The target is a HEPN domain-containing protein, or possibly one domain of it, with this sequence: MPNPNQYKKISDRYLNASDLLVDDVHEAAGFSLYHAFESMGAAWIRTNARVVPHRHESKINMFVSLTRETGHRTGIGLVGILLNSLRNKMLYPIPEIPSGFSIPHIKFSVSEIKNLSRRVKGILNIIRPLI

Its site is mostly helical. Target residues L78, I81 and L82 form a hydrophobic patch, bordered by polar and charged residues including T74, S85, K107, E112 and R119, while a loop contributes E96 and I97.

The starting design, a helical minibinder of 74 residues, is: DLQDEIIARVRTLSEPKANEKGLKRLDRLLKRAKRTGNMNALASFMMRVDASGSGAADEEEEAEEAAAEAEEEQ

Predicted starting complex, target first:
Amino acid sequence: MPNPNQYKKISDRYLNASDLLVDDVHEAAGFSLYHAFESMGAAWIRTNARVVPHRHESKINMFVSLTRETGHRTGIGLVGILLNSLRNKMLYPIPEIPSGFSIPHIKFSVSEIKNLSRRVKGILNIIRPLI
Amino acid sequence: DLQDEIIARVRTLSEPKANEKGLKRLDRLLKRAKRTGNMNALASFMMRVDASGSGAADEEEEAEEAAAEAEEEQ
Repeated sequence: MPNPNQYKKISDRYLNASDLLVDDVHEAAGFSLYHAFESMGAAWIRTNARVVPHRHESKINMFVSLTRETGHRTGIGLVGILLNSLRNKMLYPIPEIPSGFSIPHIKFSVSEIKNLSRRVKGILNIIRPLI
Repeated sequence: DLQDEIIARVRTLSEPKANEKGLKRLDRLLKRAKRTGNMNALASFMMRVDASGSGAADEEEEAEEAAAEAEEEQ
């Protein structure tokens, strides 16, 4: 099984990718934020001697469940809910009313993704030193 | 427990930023999240309030919320 530091490095790489993309391809930056959070979550799960779940949502939920001792579980849980709800919306065509589809680039603003980045970075800065 | 704490935090973070329509929507969304356990609409609300300082839904979001509420009442 991968060690926590390998997952930490993957998380840091995705966080950097998000920063590079946000002004040009903000929907991809948003998806990179999701992966940065998920990978740091996997590092935390491994630090707590648990098997990392295969399913994306289960991985995030287990990460959140294991953060009670940090004193930050409520804030981490909020960001987890945001990211689980947004993952597919950043990847796939989005149905519109009354008909047709939009795309993630149109549905999300740069400002929304930058605010999400700030929230994710806040959590990762709490978790990273504890691994 | 954790869900209730998250709901309370969303209320605390969003209430000062929302306009009058946003506050009415927030109250509805908080009650629905507590009743159903589904947090997705609250997540969308928070992103909008963070970005614009408004909590008002557009027509598409209102239609989705109304459809979800009608389905839940069945």

Nothing here is measured: both the structures and the outcomes are computed predictions. Each candidate is made from, and compared with, the best design so far, called the template. Changes always refer to binder residues.

Would one anticipate I6N to bind less well than the starting template? Yes, far weaker binding is predicted. Binder I6, in helix 1, rests against target G77, L78 and I81, whereas the candidate cannot be placed reliably. A polar amide probably suits this hydrophobic patch poorly.

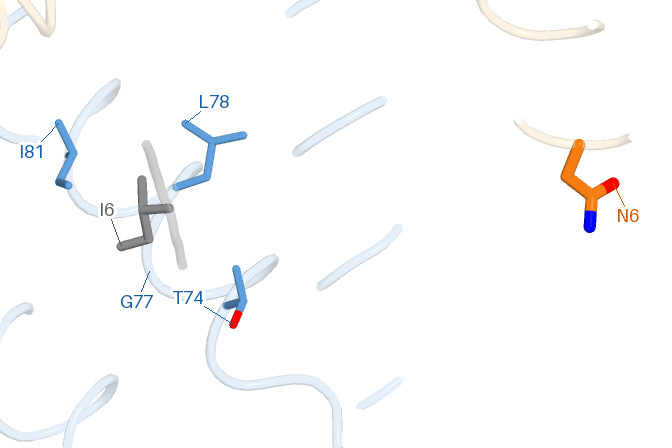
I6N on the template's pose, with the old side chain gray, the new one orange and target T74, G77, L78 and I81 blue. Each close-up shows one of several predicted models, with close polar atoms joined by dashes; the text counts only contacts that most of the models share.

Would you expect N40D+E60R+E64V to destabilise the complex? No, it is predicted to be greatly stabilised, and this candidate becomes the template. Binder N40 simply touches target S85, while D40 hydrogen-bonds to it and pairs with target K89. In helix 4, E60R gives up a salt bridge to target K107 but turns a like-charge encounter with target E96 into a new bridge. E64V adds a hydrophobic contact with target I97. No single change can take the credit.

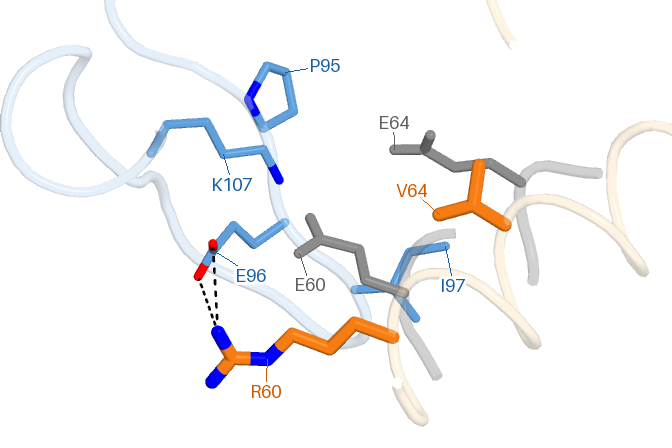
E60R and E64V beside target P95, E96, I97 and K107.

Does L13E+M46L give the target a stronger partner? Yes, a stronger one is predicted, and it becomes the template. Binder L13 only grazes target L78 and R119, whereas E13 forms a salt bridge with R119. In helix 3, M46L keeps the contact with target L78 and adds L82 and R119. Charge pairing, snugger packing or both may help.

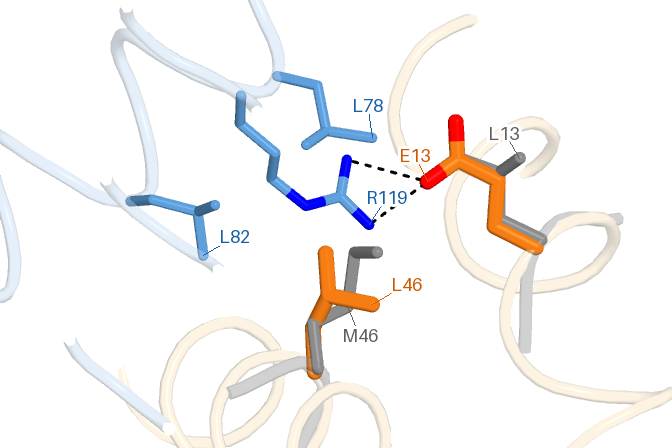
M46L and L13E with target L78, L82 and R119.

Up, down, or flat: binding after M47Q+D50S+V64T? Far down in the prediction, with no dependable bound arrangement. In the template, binder M47 lies against target L86, E112 and L116, binder D50 pairs with target R119, and binder V64 meets target I97. Making two hydrophobic side chains polar while removing a charge plausibly costs too much.

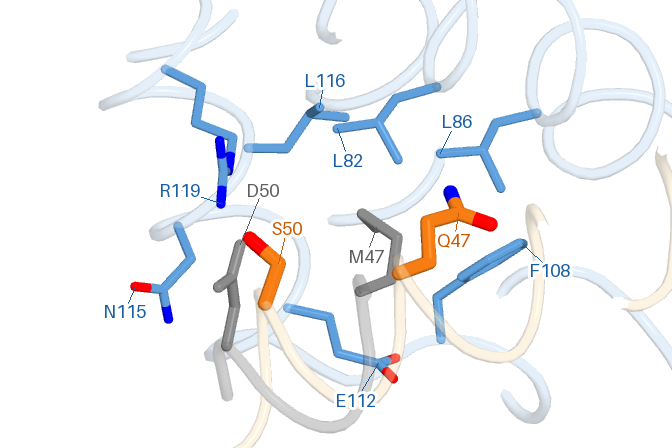
M47Q and D50S on the template's pose, near target L86, E112, N115, L116 and R119.

Would one anticipate weaker binding from D1N+R9M+S44D? No, comparable binding is predicted, so the template stays. R9M keeps contact with target T74 and L78 and adds G75, and S44D turns a glancing touch on target K89 into a salt bridge. Binder position 1 has no lasting contact either way. The added contacts bring no evident gain.

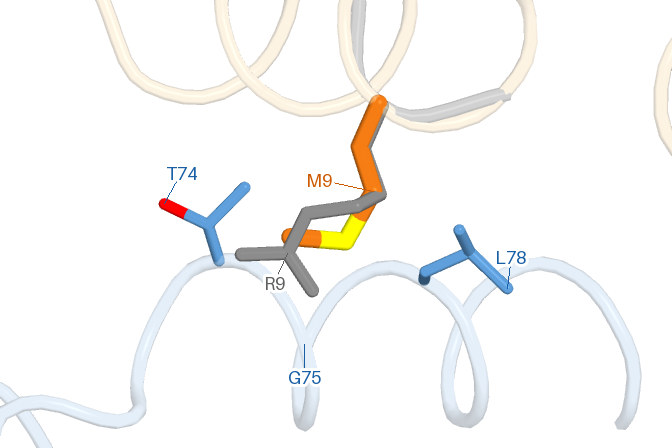
R9M against target T74, G75 and L78.

Would you expect L2I+V10T+R60F to destabilise the complex? Yes, severe destabilisation is predicted, leaving the binder's placement uncertain. In the template, binder L2 leans on target R73 and binder V10 on target L78, while binder R60 now sits near the like charge of target K107. Threonine's hydroxyl may be unwelcome beside a leucine, but the three effects cannot be separated.

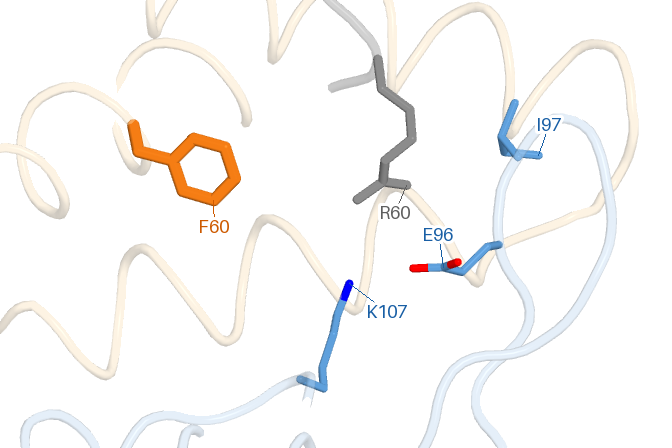
R60F on the template's pose, with target E96, I97 and K107.

Could D1N+T12K give the target a stronger partner? No, an equivalent one is predicted, and the template is kept. Neither position holds a steady target contact before or after, which probably explains the indifference.

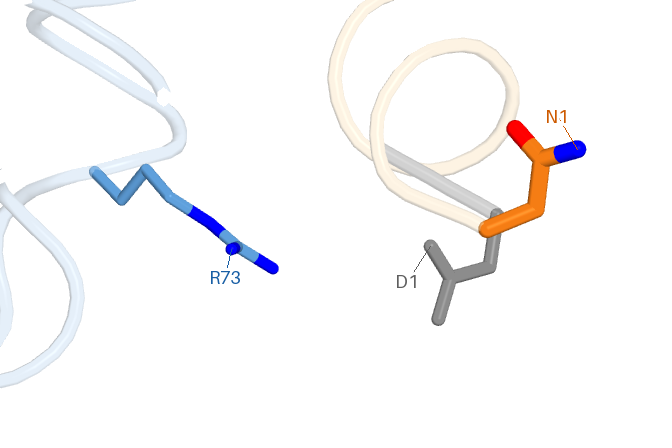
D1N shown with target R73.

Does binding go up, down, or stay flat after D27Q+R60E? Sharply down, by prediction, and no convincing complex emerges. Binder D27, in helix 2, has no regular target contact. R60E restores the glutamate that lies near target E96 in the starting design, so repulsion is a reasonable suspect, although D27Q may contribute.

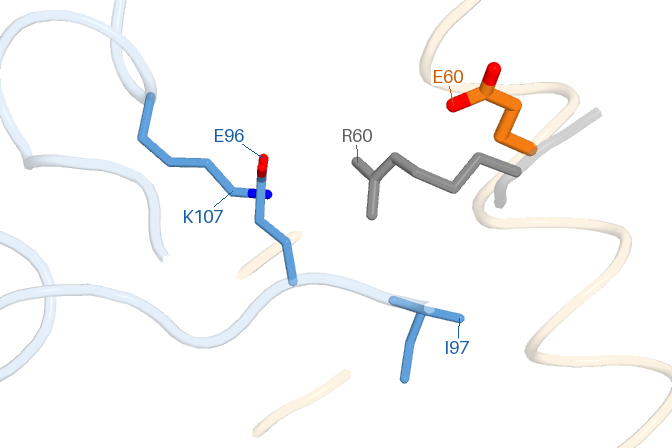
R60E on the template's pose, beside target E96, I97 and K107.

Would one anticipate A43I+L46W+D50H to bind less well than the template? No, similar binding is predicted, though in a different pose, and the template stays. Binder position 43 moves from target L82 to R73, T74, G77, L78 and I81. Binder position 46 trades target L78, L82 and R119 for I81, and D50H loses the bridge to target R119. The bulkier side chains may not fit the earlier arrangement.

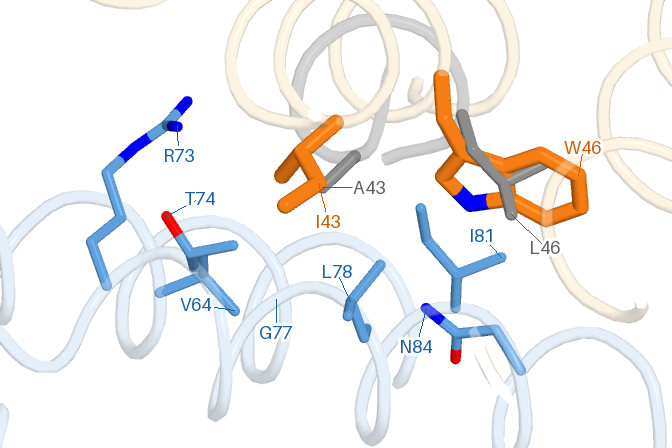
A43I and L46W, with the old binder laid onto the new pose, near target R73, T74, G77, L78 and I81.

Would you expect R60Q to destabilise the complex? No, it is predicted to be stabilised, and this candidate becomes the template. Binder R60 lies close to the positive target K107, whereas Q60 rests against target E96. With opposite target charges nearby, a neutral polar side chain probably makes contact without repelling either.

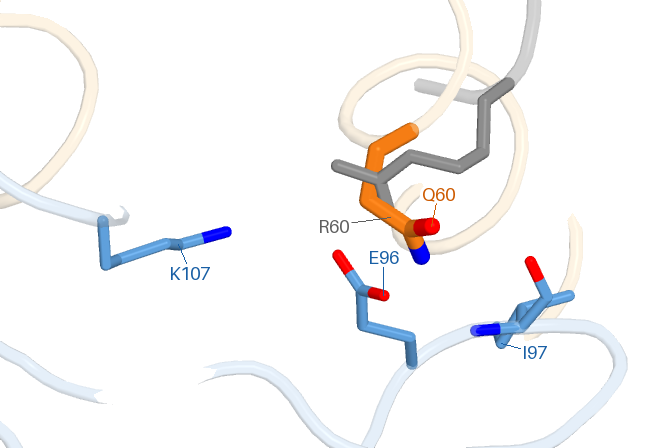
R60Q among target E96, I97 and K107.

Does R9S make a stronger partner for the target? No, a weaker one is predicted. Binder R9 lies along target T74 and L78, which serine scarcely reaches. Since methionine is tolerated here in an earlier combination, side-chain length seems to matter more than charge.

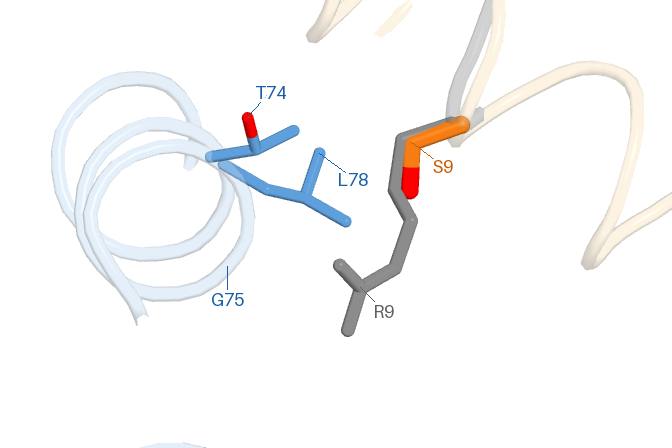
R9S with target T74, G75 and L78.

Up, down, or flat: binding after E5Q+V10I+Q60R? Down, according to the prediction. E5Q keeps the hydrogen bond to target T74, V10I keeps contact with target L78, and Q60R replaces packing against target E96 with a salt bridge. Despite that bridge, undoing the favorable R60Q may account for the loss, though it is not isolated here.

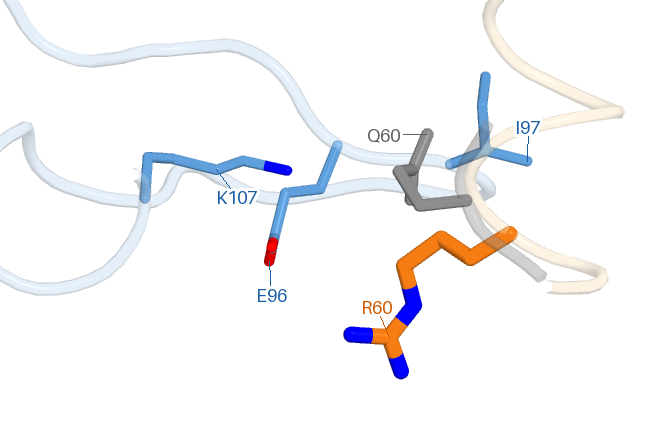
Q60R near target E96, I97 and K107.

Would one anticipate D40S to bind less well? Yes, weaker binding is predicted. Binder D40 hydrogen-bonds to target S85, while serine only brushes target S85 and K89. The shorter, uncharged side chain apparently cannot sustain that bond.

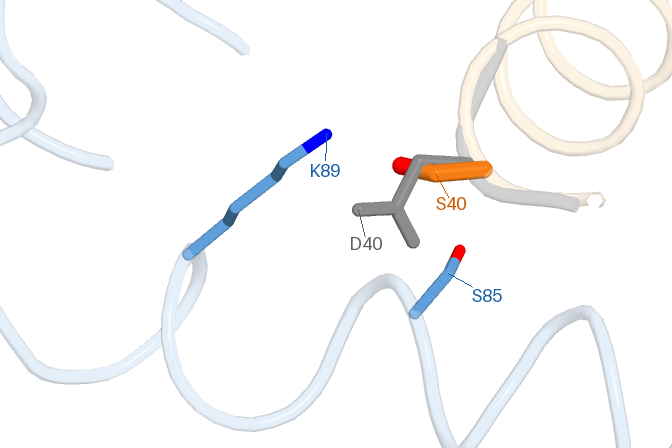
D40S facing target S85 and K89.

Would you expect I6R+E13F+L46V to destabilise the complex? Yes, a large loss of stability is predicted, with no trustworthy pose. In the template, binder I6 and L46 cover the hydrophobic patch and binder E13 pairs with target R119. Burying a charge, removing a salt bridge and shortening a packing side chain could each hurt.

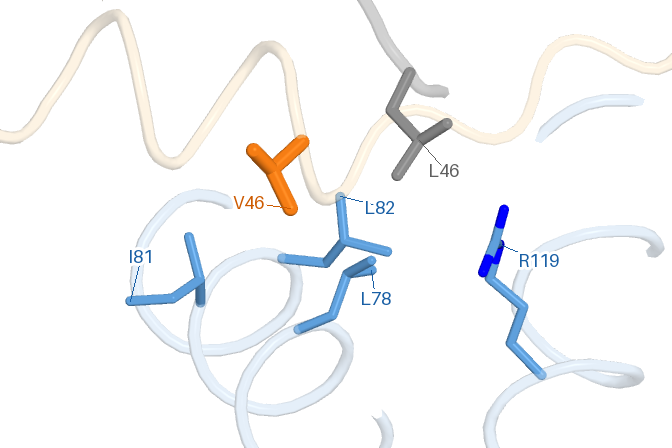
L46V on the template's pose, with target L78, I81, L82 and R119.

Is L2D+L46Y+D50E a stronger partner than the template? No, it is predicted to be far weaker. L2D swaps packing against target R73 for a salt bridge with target R68. L46Y retains its neighbours and adds a hydrogen bond to target R119, and D50E keeps its bridge to that arginine. Binder R9 now approaches the like charge of target R119, but otherwise the contacts do little to explain so large a drop.

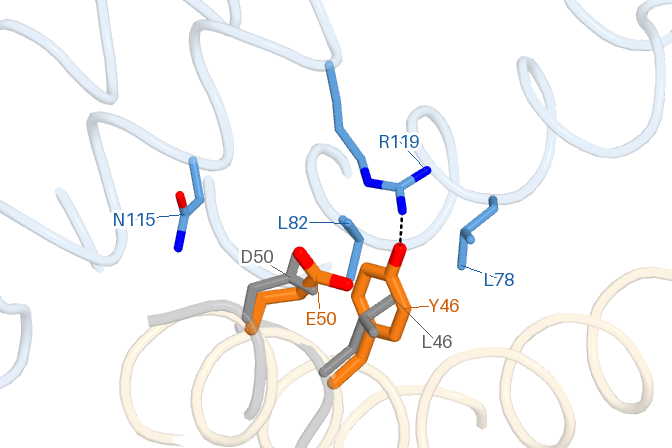
L46Y and D50E with target L78, L82, N115 and R119.

Is binding up, down, or flat after V10E? Steeply down in the prediction, and the binder finds no reliable position. Binder V10 sits against target L78, where a carboxylate would probably be shielded from water at considerable cost.

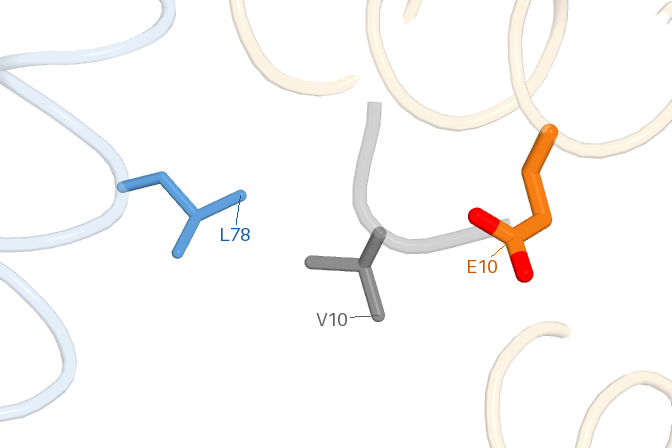
V10E on the template's pose, next to target L78.

Would one anticipate weaker binding from D40T+Q60M? Yes, much weaker binding is predicted. D40T reduces the hydrogen bond with target S85 to a faint touch, Q60M shifts from target E96 to I97, and binder R9 loses target L78. The lost hydrogen bond echoes D40S, but either change may contribute.

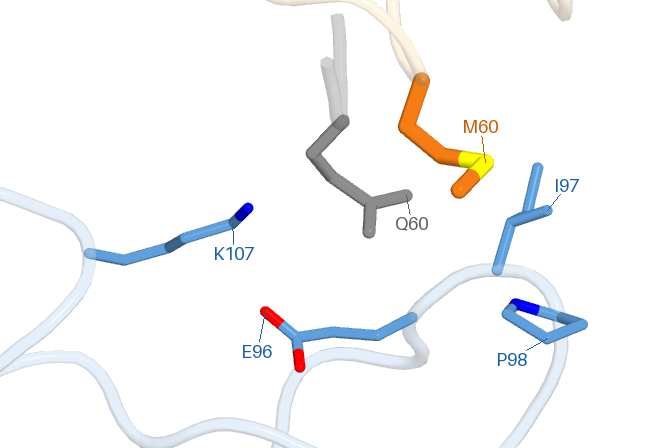
Q60M beside target E96, I97, P98 and K107.

The best design overall carries L13E+N40D+M46L+E60Q+E64V and is predicted to bind far better than the start, with a confidently modelled interface: DLQDEIIARVRTESEPKANEKGLKRLDRLLKRAKRTGNMDALASFLMRVDASGSGAADEQEEAVEAAAEAEEEQ

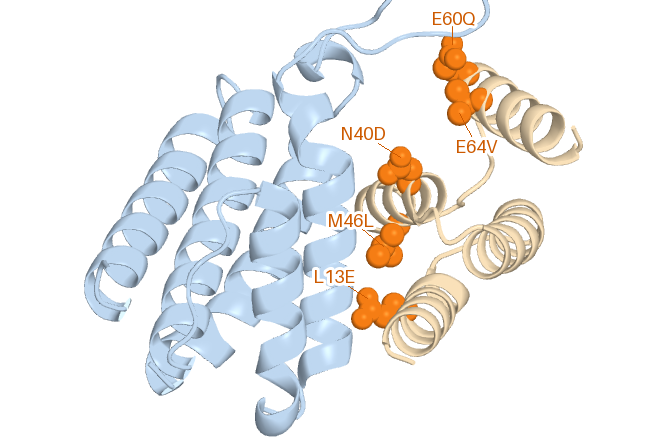
The final complex, with the target pale blue, the binder pale orange and side chains that differ from the start as orange spheres.

The predictions favor a binder that covers target L78, I81 and L82 with nonpolar side chains, here I6, V10, M39, A43 and L46, supported by a long side chain at position 9 and by M47 against target L86 and L116. Around this core, they favor acidic residues at binder positions 13 and 50 facing target R119, and aspartate at 40 to hydrogen-bond with target S85. At the target's E96 and I97 loop, they favor neutral glutamine at binder position 60 and hydrophobic valine at 64. Single changes support the choices at 6, 9, 10, 40 and 60, while the rest depend on combined changes or modelled contacts.

The predictions argue against polar or charged residues at binder positions 6 and 10, serine at 9 or 40, and a charge at 60. Candidates with aromatic bulk at 46 show no predicted gain, and an extra salt bridge does not guarantee one.